A tryptophan on an exposed strand is the most distinctive residue of this site, offering a binder the broad face of its indole ring. The target is a DUF3168 domain-containing protein from Macrococcus, and the binder is a helical minibinder of 70 residues.

Target sequence: MSEIFERNILEEIYQVLSSNDKLAQLVPPENIWLHYIPEDKRDLSPVIRISQTGWMPYEYASNAQMNYIAEFQIDVWMRQEDGEPFQIGQIIQSIMKEENFQQNTPNFGYDPDTEMLRDGRRYVGYIYI

Starting binder: HSREEVEFLARFAIFQLEYAEKHGGKVEDLDEFGFKILEFFAKEAGRDYEELKAMSVEELLEFFKDILNQ

In silico complex, binder last:
Amino acid sequence: MSEIFERNILEEIYQVLSSNDKLAQLVPPENIWLHYIPEDKRDLSPVIRISQTGWMPYEYASNAQMNYIAEFQIDVWMRQEDGEPFQIGQIIQSIMKEENFQQNTPNFGYDPDTEMLRDGRRYVGYIYI
Amino acid sequence: HSREEVEFLARFAIFQLEYAEKHGGKVEDLDEFGFKILEFFAKEAGRDYEELKAMSVEELLEFFKDILNQ
Repeated sequence: MSEIFERNILEEIYQVLSSNDKLAQLVPPENIWLHYIPEDKRDLSPVIRISQTGWMPYEYASNAQMNYIAEFQIDVWMRQEDGEPFQIGQIIQSIMKEENFQQNTPNFGYDPDTEMLRDGRRYVGYIYI
Repeated sequence: HSREEVEFLARFAIFQLEYAEKHGGKVEDLDEFGFKILEFFAKEAGRDYEELKAMSVEELLEFFKDILNQ
């Protein structure tokens, strides 16, 4: 059973995003952060944050848990003069779809706290053993 | 909640806290799921949630590692 409980799924997502050539042309891997963006990195543009919003058992078989539902949020911040984060968000969506995560509720707009544009999307997927 | 779920939650908290330790983060920098984990273990351990939130990253790492060793 322990294999799924020993996985760091956010690190796996980080590796998939940071190793993608198309995304790397727009967002350096060092601009991709897990959980939070460090205080001294909050002026980076573009910058990506991957955070976990949910994890729950989905399916049981033969008295063993076989699947989990993982829910993540991936935020892209970008200064307006640098461009709009939507294109980056679409590239990320394509990558996540190939990893069997479905886009859920998007949240786009101007973020007054950072004074940047934000493309925030939630992704849901099933993690199989 | 099964022991397996408890261990998963503790391990996920450890992953997040180790990331904070590496990058100069604080407990306030936990993501939404990280805070849900603190609230869960406060309830299960009979501890005050605000007490756990006031711990240092190092203290919380020890807390969760102790849970894994039970």

All the structures and binding outcomes here are computer predictions rather than measurements.

That tryptophan, target Trp55, initially meets binder Phe8 from the first helix and Phe33 from the second. Binder Tyr19 lies against the target stretch from Trp33 to Tyr36, while Asp31, in the binder's connecting loop, hydrogen-bonds to target His35 and the backbone of target Gln52. Each mutant is built on the best binder so far, the parent sequence, and compared with it.

## Phe12Thr + Lys43Glu

The Phe12Thr + Lys43Glu mutant is predicted to bind the target more tightly than the parent sequence. Binder Phe12 rests against target Leu10 and Gln52, whereas the smaller threonine makes no lasting contact, and neither residue at binder position 43 does either. Nearby, binder Phe15 trades target Arg7 for Leu34 and His35, and binder Arg11 gains a hydrogen bond to the backbone of target Phe5. Removing a bulky ring may let the first helix settle differently, though the two substitutions cannot be separated. Both are carried forward.

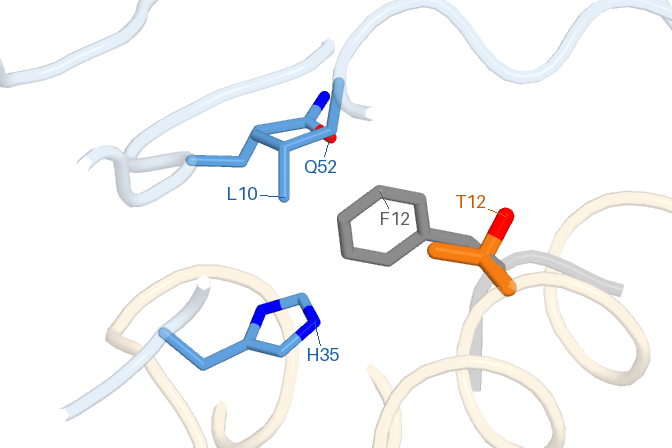
Phe12Thr near target Leu10, His35 and Gln52, with the old side chain in gray, the new one in orange and target residues in blue. Each close-up shows one of several predicted models, with close polar atoms joined by dashes; the text counts only contacts that most of the models share.

## Phe15Tyr + Gln16Tyr + Asp31Asn

In the presence of Phe15Tyr + Gln16Tyr + Asp31Asn, predicted binding appears greatly diminished. In the parent sequence all three binder residues touch target His35, but the mutant cannot be placed reliably on the target. Disturbing several neighbors of one histidine may be too much, although this mutant alone cannot assign the blame. All three are dropped.

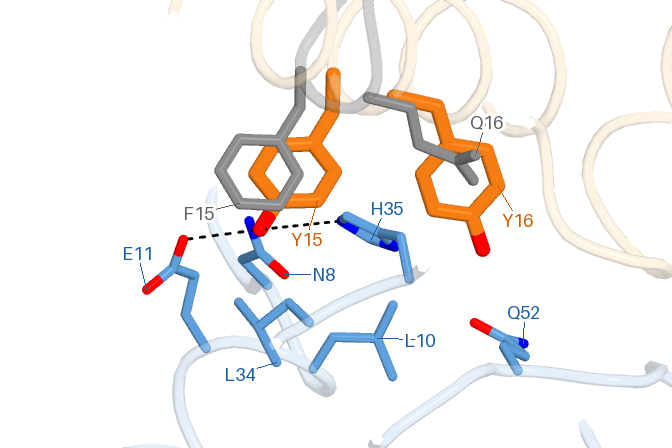
Phe15Tyr and Gln16Tyr beside target Asn8, Leu34, His35 and Gln52.

## Asp31Ile

Asp31Ile is best annotated as strongly affinity-reducing in the prediction. The binder's aspartate links target His35 to the backbone of target Gln52, and isoleucine's side chain can make neither hydrogen bond. No dependable bound arrangement emerges, so I can only infer that a branched hydrocarbon suits this polar spot poorly. Aspartate stays.

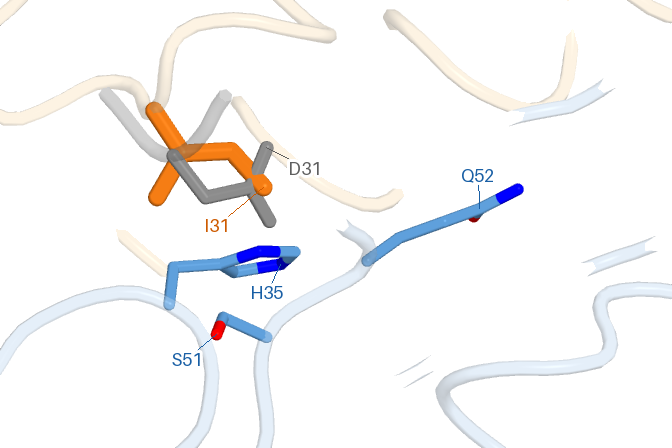
Asp31Ile with target His35, Ser51 and Gln52.

## Glu7Arg

With Glu7Arg, modelled binding to the target is improved. The glutamate, on the binder's first helix, only grazes target Met1, while arginine lies against target Phe5. Its long chain and flat guanidinium group suit an aromatic neighbor, which may explain the gain. Binder Phe15 also shifts from target Leu34 back to Glu6 and Arg7, and binder Arg11 loses its hydrogen bond to the target backbone. Arg7 joins the parent sequence.

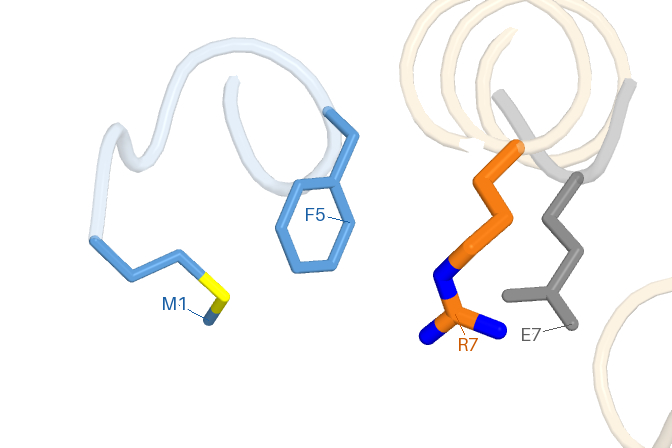
Glu7Arg with target Met1 and Phe5.

## Phe15Glu

My read on Phe15Glu is a loss in predicted affinity. The binder's phenyl ring covers Glu6, Arg7 and Asn8 in a target loop, and glutamate replaces that packing with a hydrogen bond to Asn8. The bond probably cannot repay the lost surface, particularly with a negative charge brought near target Glu6. Binder Tyr19 also loses contact with target Trp33. Phenylalanine is retained.

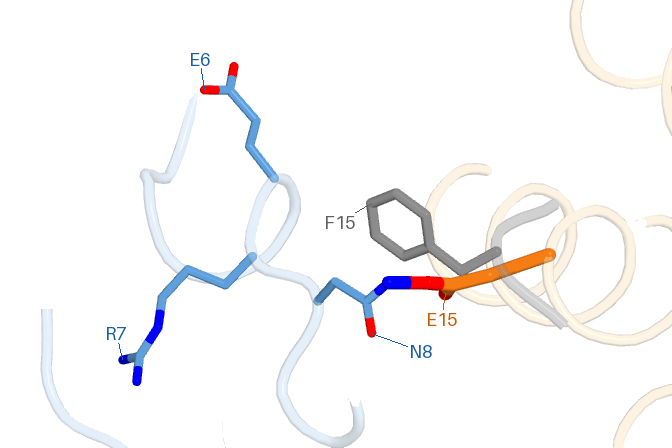
Phe15Glu with target Glu6, Arg7 and Asn8.

## Glu5Asn

The Glu5Asn mutant is expected to bind about as tightly as the parent sequence. Early in the binder's first helix, glutamate touches target Tyr68. Asparagine keeps that contact, reaches target Pro57 and hydrogen-bonds to target Trp55. These additions bring no clear benefit, for reasons the contacts leave open, and the substitution is not kept.

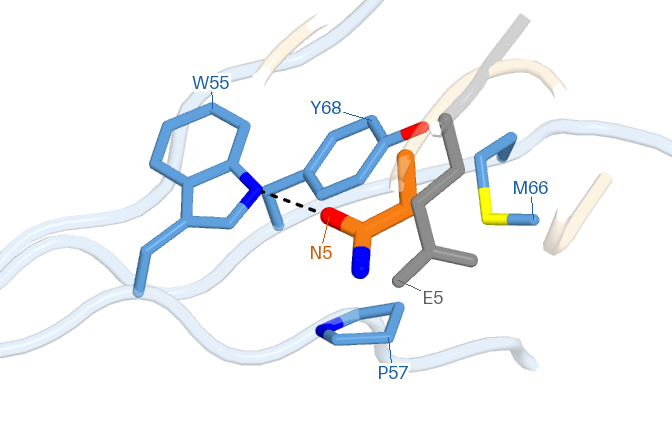
Glu5Asn among target Trp55, Pro57, Met66 and Tyr68.

## Arg7Gly + Tyr19Ala + Glu32Ser

With Arg7Gly + Tyr19Ala + Glu32Ser present, computed binding appears sharply diminished. In the parent sequence, binder Arg7 meets target Phe5, binder Tyr19 spans target Trp33 to Tyr36 and hydrogen-bonds to the Leu34 backbone, and binder Glu32 forms a salt bridge with target Arg122. The mutant shortens all three and has no trustworthy position on the target. Any of these losses could matter, and glycine may also loosen the helix. The parent sequence stands.

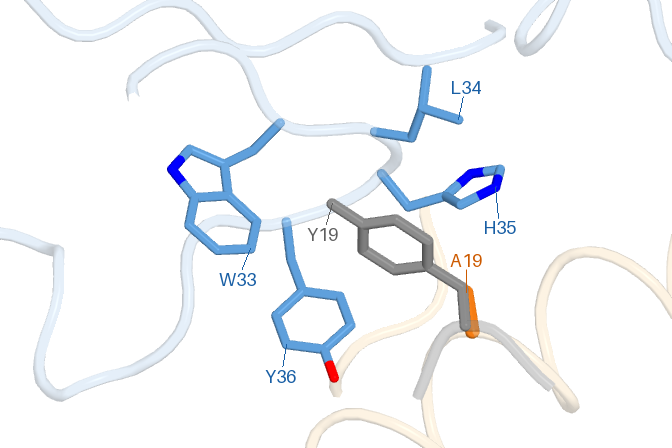
Tyr19Ala with target Trp33, Leu34, His35 and Tyr36.

## Lys36Gln

Predicted binding under Lys36Gln is improved. From the binder's second helix, both lysine and glutamine hydrogen-bond to the backbone of target Thr53. A neutral amide may do this at a lower cost in shed water than a charged amine. Elsewhere, binder Phe8 picks up target Tyr68, while binder Phe33 lets go of target Thr53. Glutamine is carried forward.

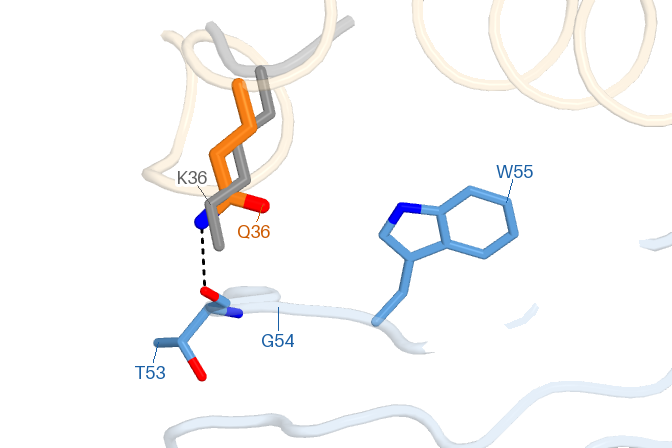
Lys36Gln alongside target Thr53, Gly54 and Trp55.

## Thr12Met + Ala20Phe + Glu21Leu

I read Thr12Met + Ala20Phe + Glu21Leu as a gain in predicted affinity. All three lie on the binder's first helix. Where alanine hardly reaches target Tyr36, phenylalanine packs against both that ring and target His35. The methionine only brushes target Arg7, and position 21 has no persistent target contact before or after. The aromatic packing is a tempting explanation, but this mutant does not isolate it. All three enter the parent sequence.

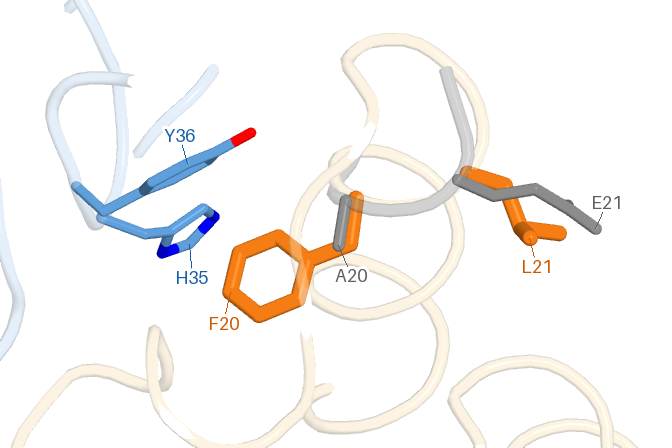
Ala20Phe and Glu21Leu with target His35 and Tyr36.

## Phe15Lys

The complex with the Phe15Lys mutant is modelled as less tight than that with the parent sequence. Lysine forms a salt bridge with target Glu6 and still touches target Asn8, but gives up target Arg7. Since both charges fare worse here, I suspect that a ring spread across this target loop is worth more than an exposed polar bond. Lysine is set aside.

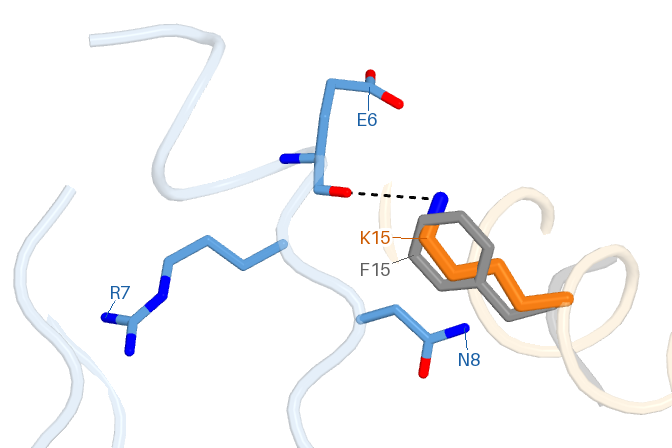
Phe15Lys with target Glu6, Arg7 and Asn8.

## Gly24Met

In the presence of Gly24Met, predicted binding appears diminished. Either residue in this binder loop only skims target Tyr36, so the contacts do not explain the loss. The loop may need backbone angles that glycine adopts more easily. Glycine remains.

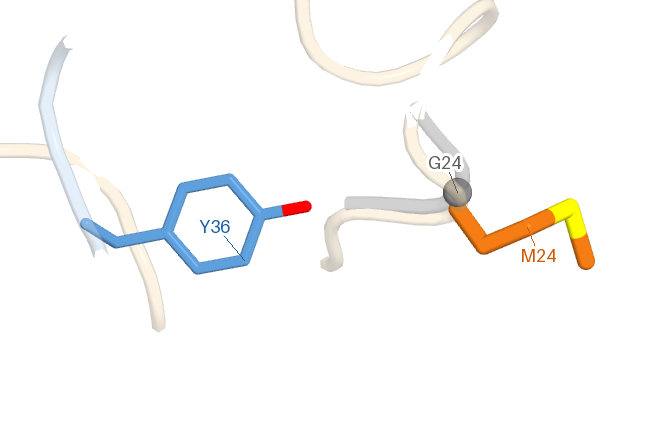
Gly24Met near target Tyr36.

## Phe15Tyr

The prediction marks Phe15Tyr as roughly affinity-neutral. Tyrosine keeps the packing against target Arg7 and Asn8 and hydrogen-bonds to the backbone of target Glu6. This fits the idea that the ring matters here and an added polar bond contributes little. The parent sequence keeps phenylalanine.

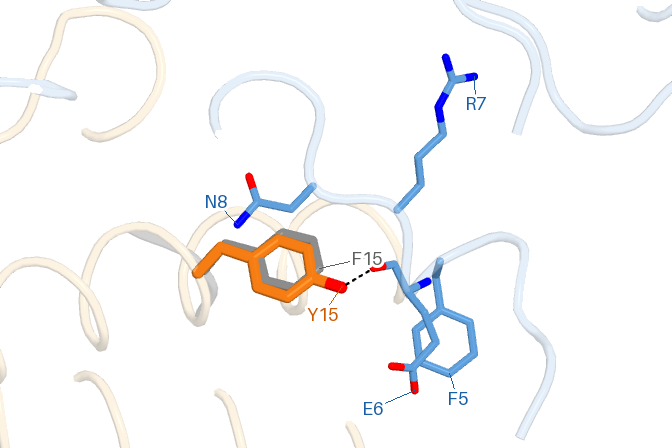
Phe15Tyr with target Phe5, Glu6, Arg7 and Asn8.

## Phe20Ala + Ala45Glu

Under Phe20Ala + Ala45Glu, computed binding is essentially preserved. Alanine at binder position 20 gives up target His35 and scarcely reaches Tyr36, while position 45, on the binder's second helix, makes no stable target contact either way. The salt bridge from binder Glu32 to target Arg122 also disappears. Unless the new glutamate compensates, binder Phe20 matters less than its packing suggests, which cautions against crediting it with the earlier gain. Neither substitution is adopted.

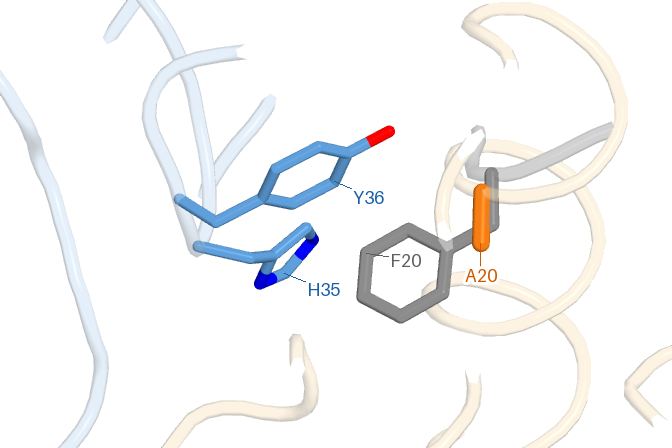
Phe20Ala with target His35 and Tyr36.

## Phe8Ile + Phe33Trp

My read on Phe8Ile + Phe33Trp is probably no real difference in predicted affinity. Binder Ile8 retains target Trp55, Tyr68 and Ile129, exchanging Met66 for Phe5. Binder Trp33 keeps the main-chain hydrogen bond with target Gln52 and spreads onto target Thr53 and Gly54, although binder Gln36 loses its bond to Thr53. The patch seems to accept other hydrophobic shapes, or else the two substitutions offset each other. Both phenylalanines stay.

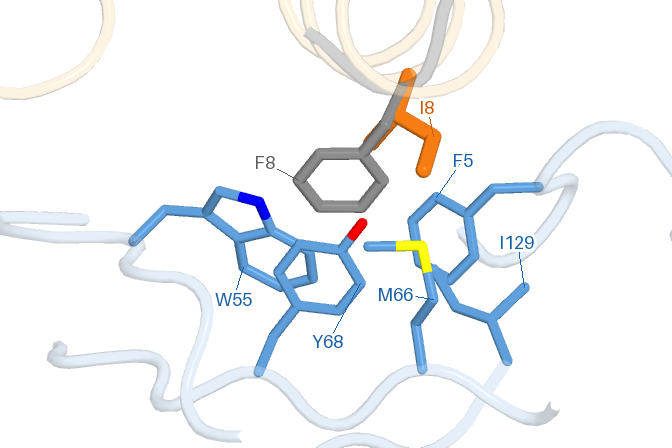
Phe8Ile among target Phe5, Trp55, Met66, Tyr68 and Ile129.

## Asp31Asn

The Asp31Asn mutant is predicted to bind far less tightly than the parent sequence. Asparagine keeps the hydrogen bond to the backbone of target Gln52, but loses the one to target His35 along with the surrounding packing. The two side chains are almost the same size, so the carboxylate itself appears to matter, plausibly as a stronger partner for the histidine. That agrees with the isoleucine result and could account for the earlier triple mutant containing Asp31Asn. Aspartate is kept.

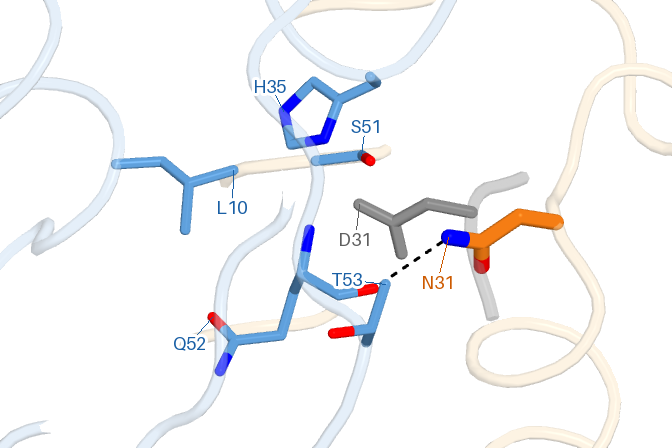
Asp31Asn with target His35, Ser51, Gln52 and Thr53.

## Arg3Lys

With Arg3Lys present, modelled binding appears essentially unaffected. Neither side chain, at the start of the binder's first helix, holds a contact with the target, and the positive charge is conserved. The parent sequence is unchanged.

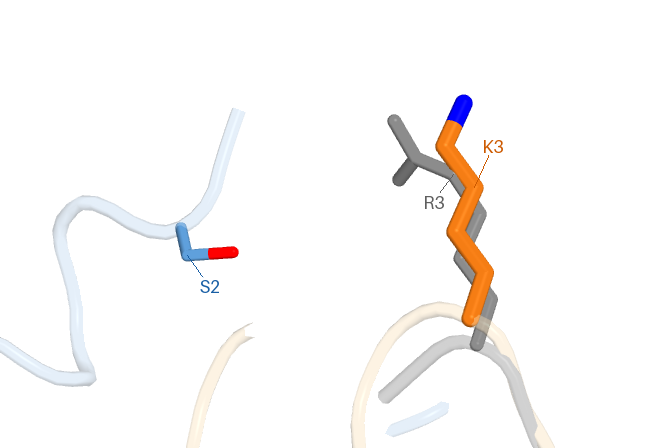
Arg3Lys with target Ser2.

## What the target favors

The best design overall is the one produced by Thr12Met + Ala20Phe + Glu21Leu. Relative to the start, it carries Glu7Arg + Phe12Met + Ala20Phe + Glu21Leu + Lys36Gln + Lys43Glu. Its predicted binding is far better, and its interface is modelled with confidence.

Final binder: HSREEVRFLARMAIFQLEYFLKHGGKVEDLDEFGFQILEFFAEEAGRDYEELKAMSVEELLEFFKDILNQ

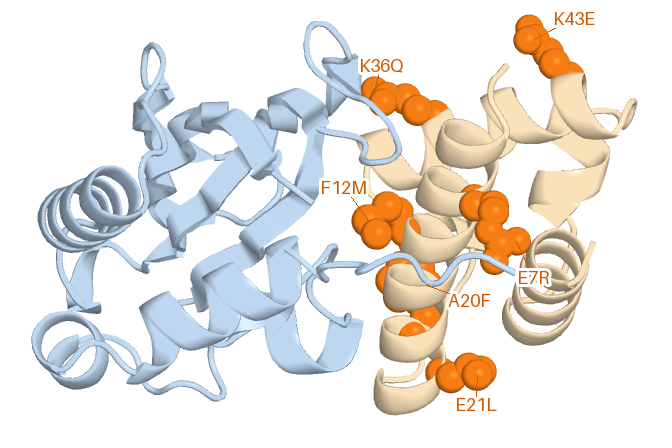
The final complex, with the target in pale blue, the binder in pale orange and side chains that differ from the start as orange spheres.

The predictions most clearly favor aspartate at binder position 31, bridging target His35 and the Gln52 backbone, and an aromatic ring at binder position 15, across target Glu6 to Asn8. They also prefer arginine to glutamate at binder position 7, near target Phe5, and glutamine to lysine at binder position 36, against the target backbone at Thr53.

Hydrophobic side chains at binder positions 8 and 33 cover target Trp55, with some apparent freedom of shape. Binder Tyr19, against target Trp33 to Tyr36, looks worth keeping, though it is never changed alone, whereas the ring at binder position 20 may be dispensable. On the binder, the predictions argue against a charge at position 15, methionine in place of the loop's Gly24 and, above all, replacing Asp31, even with something as similar as asparagine.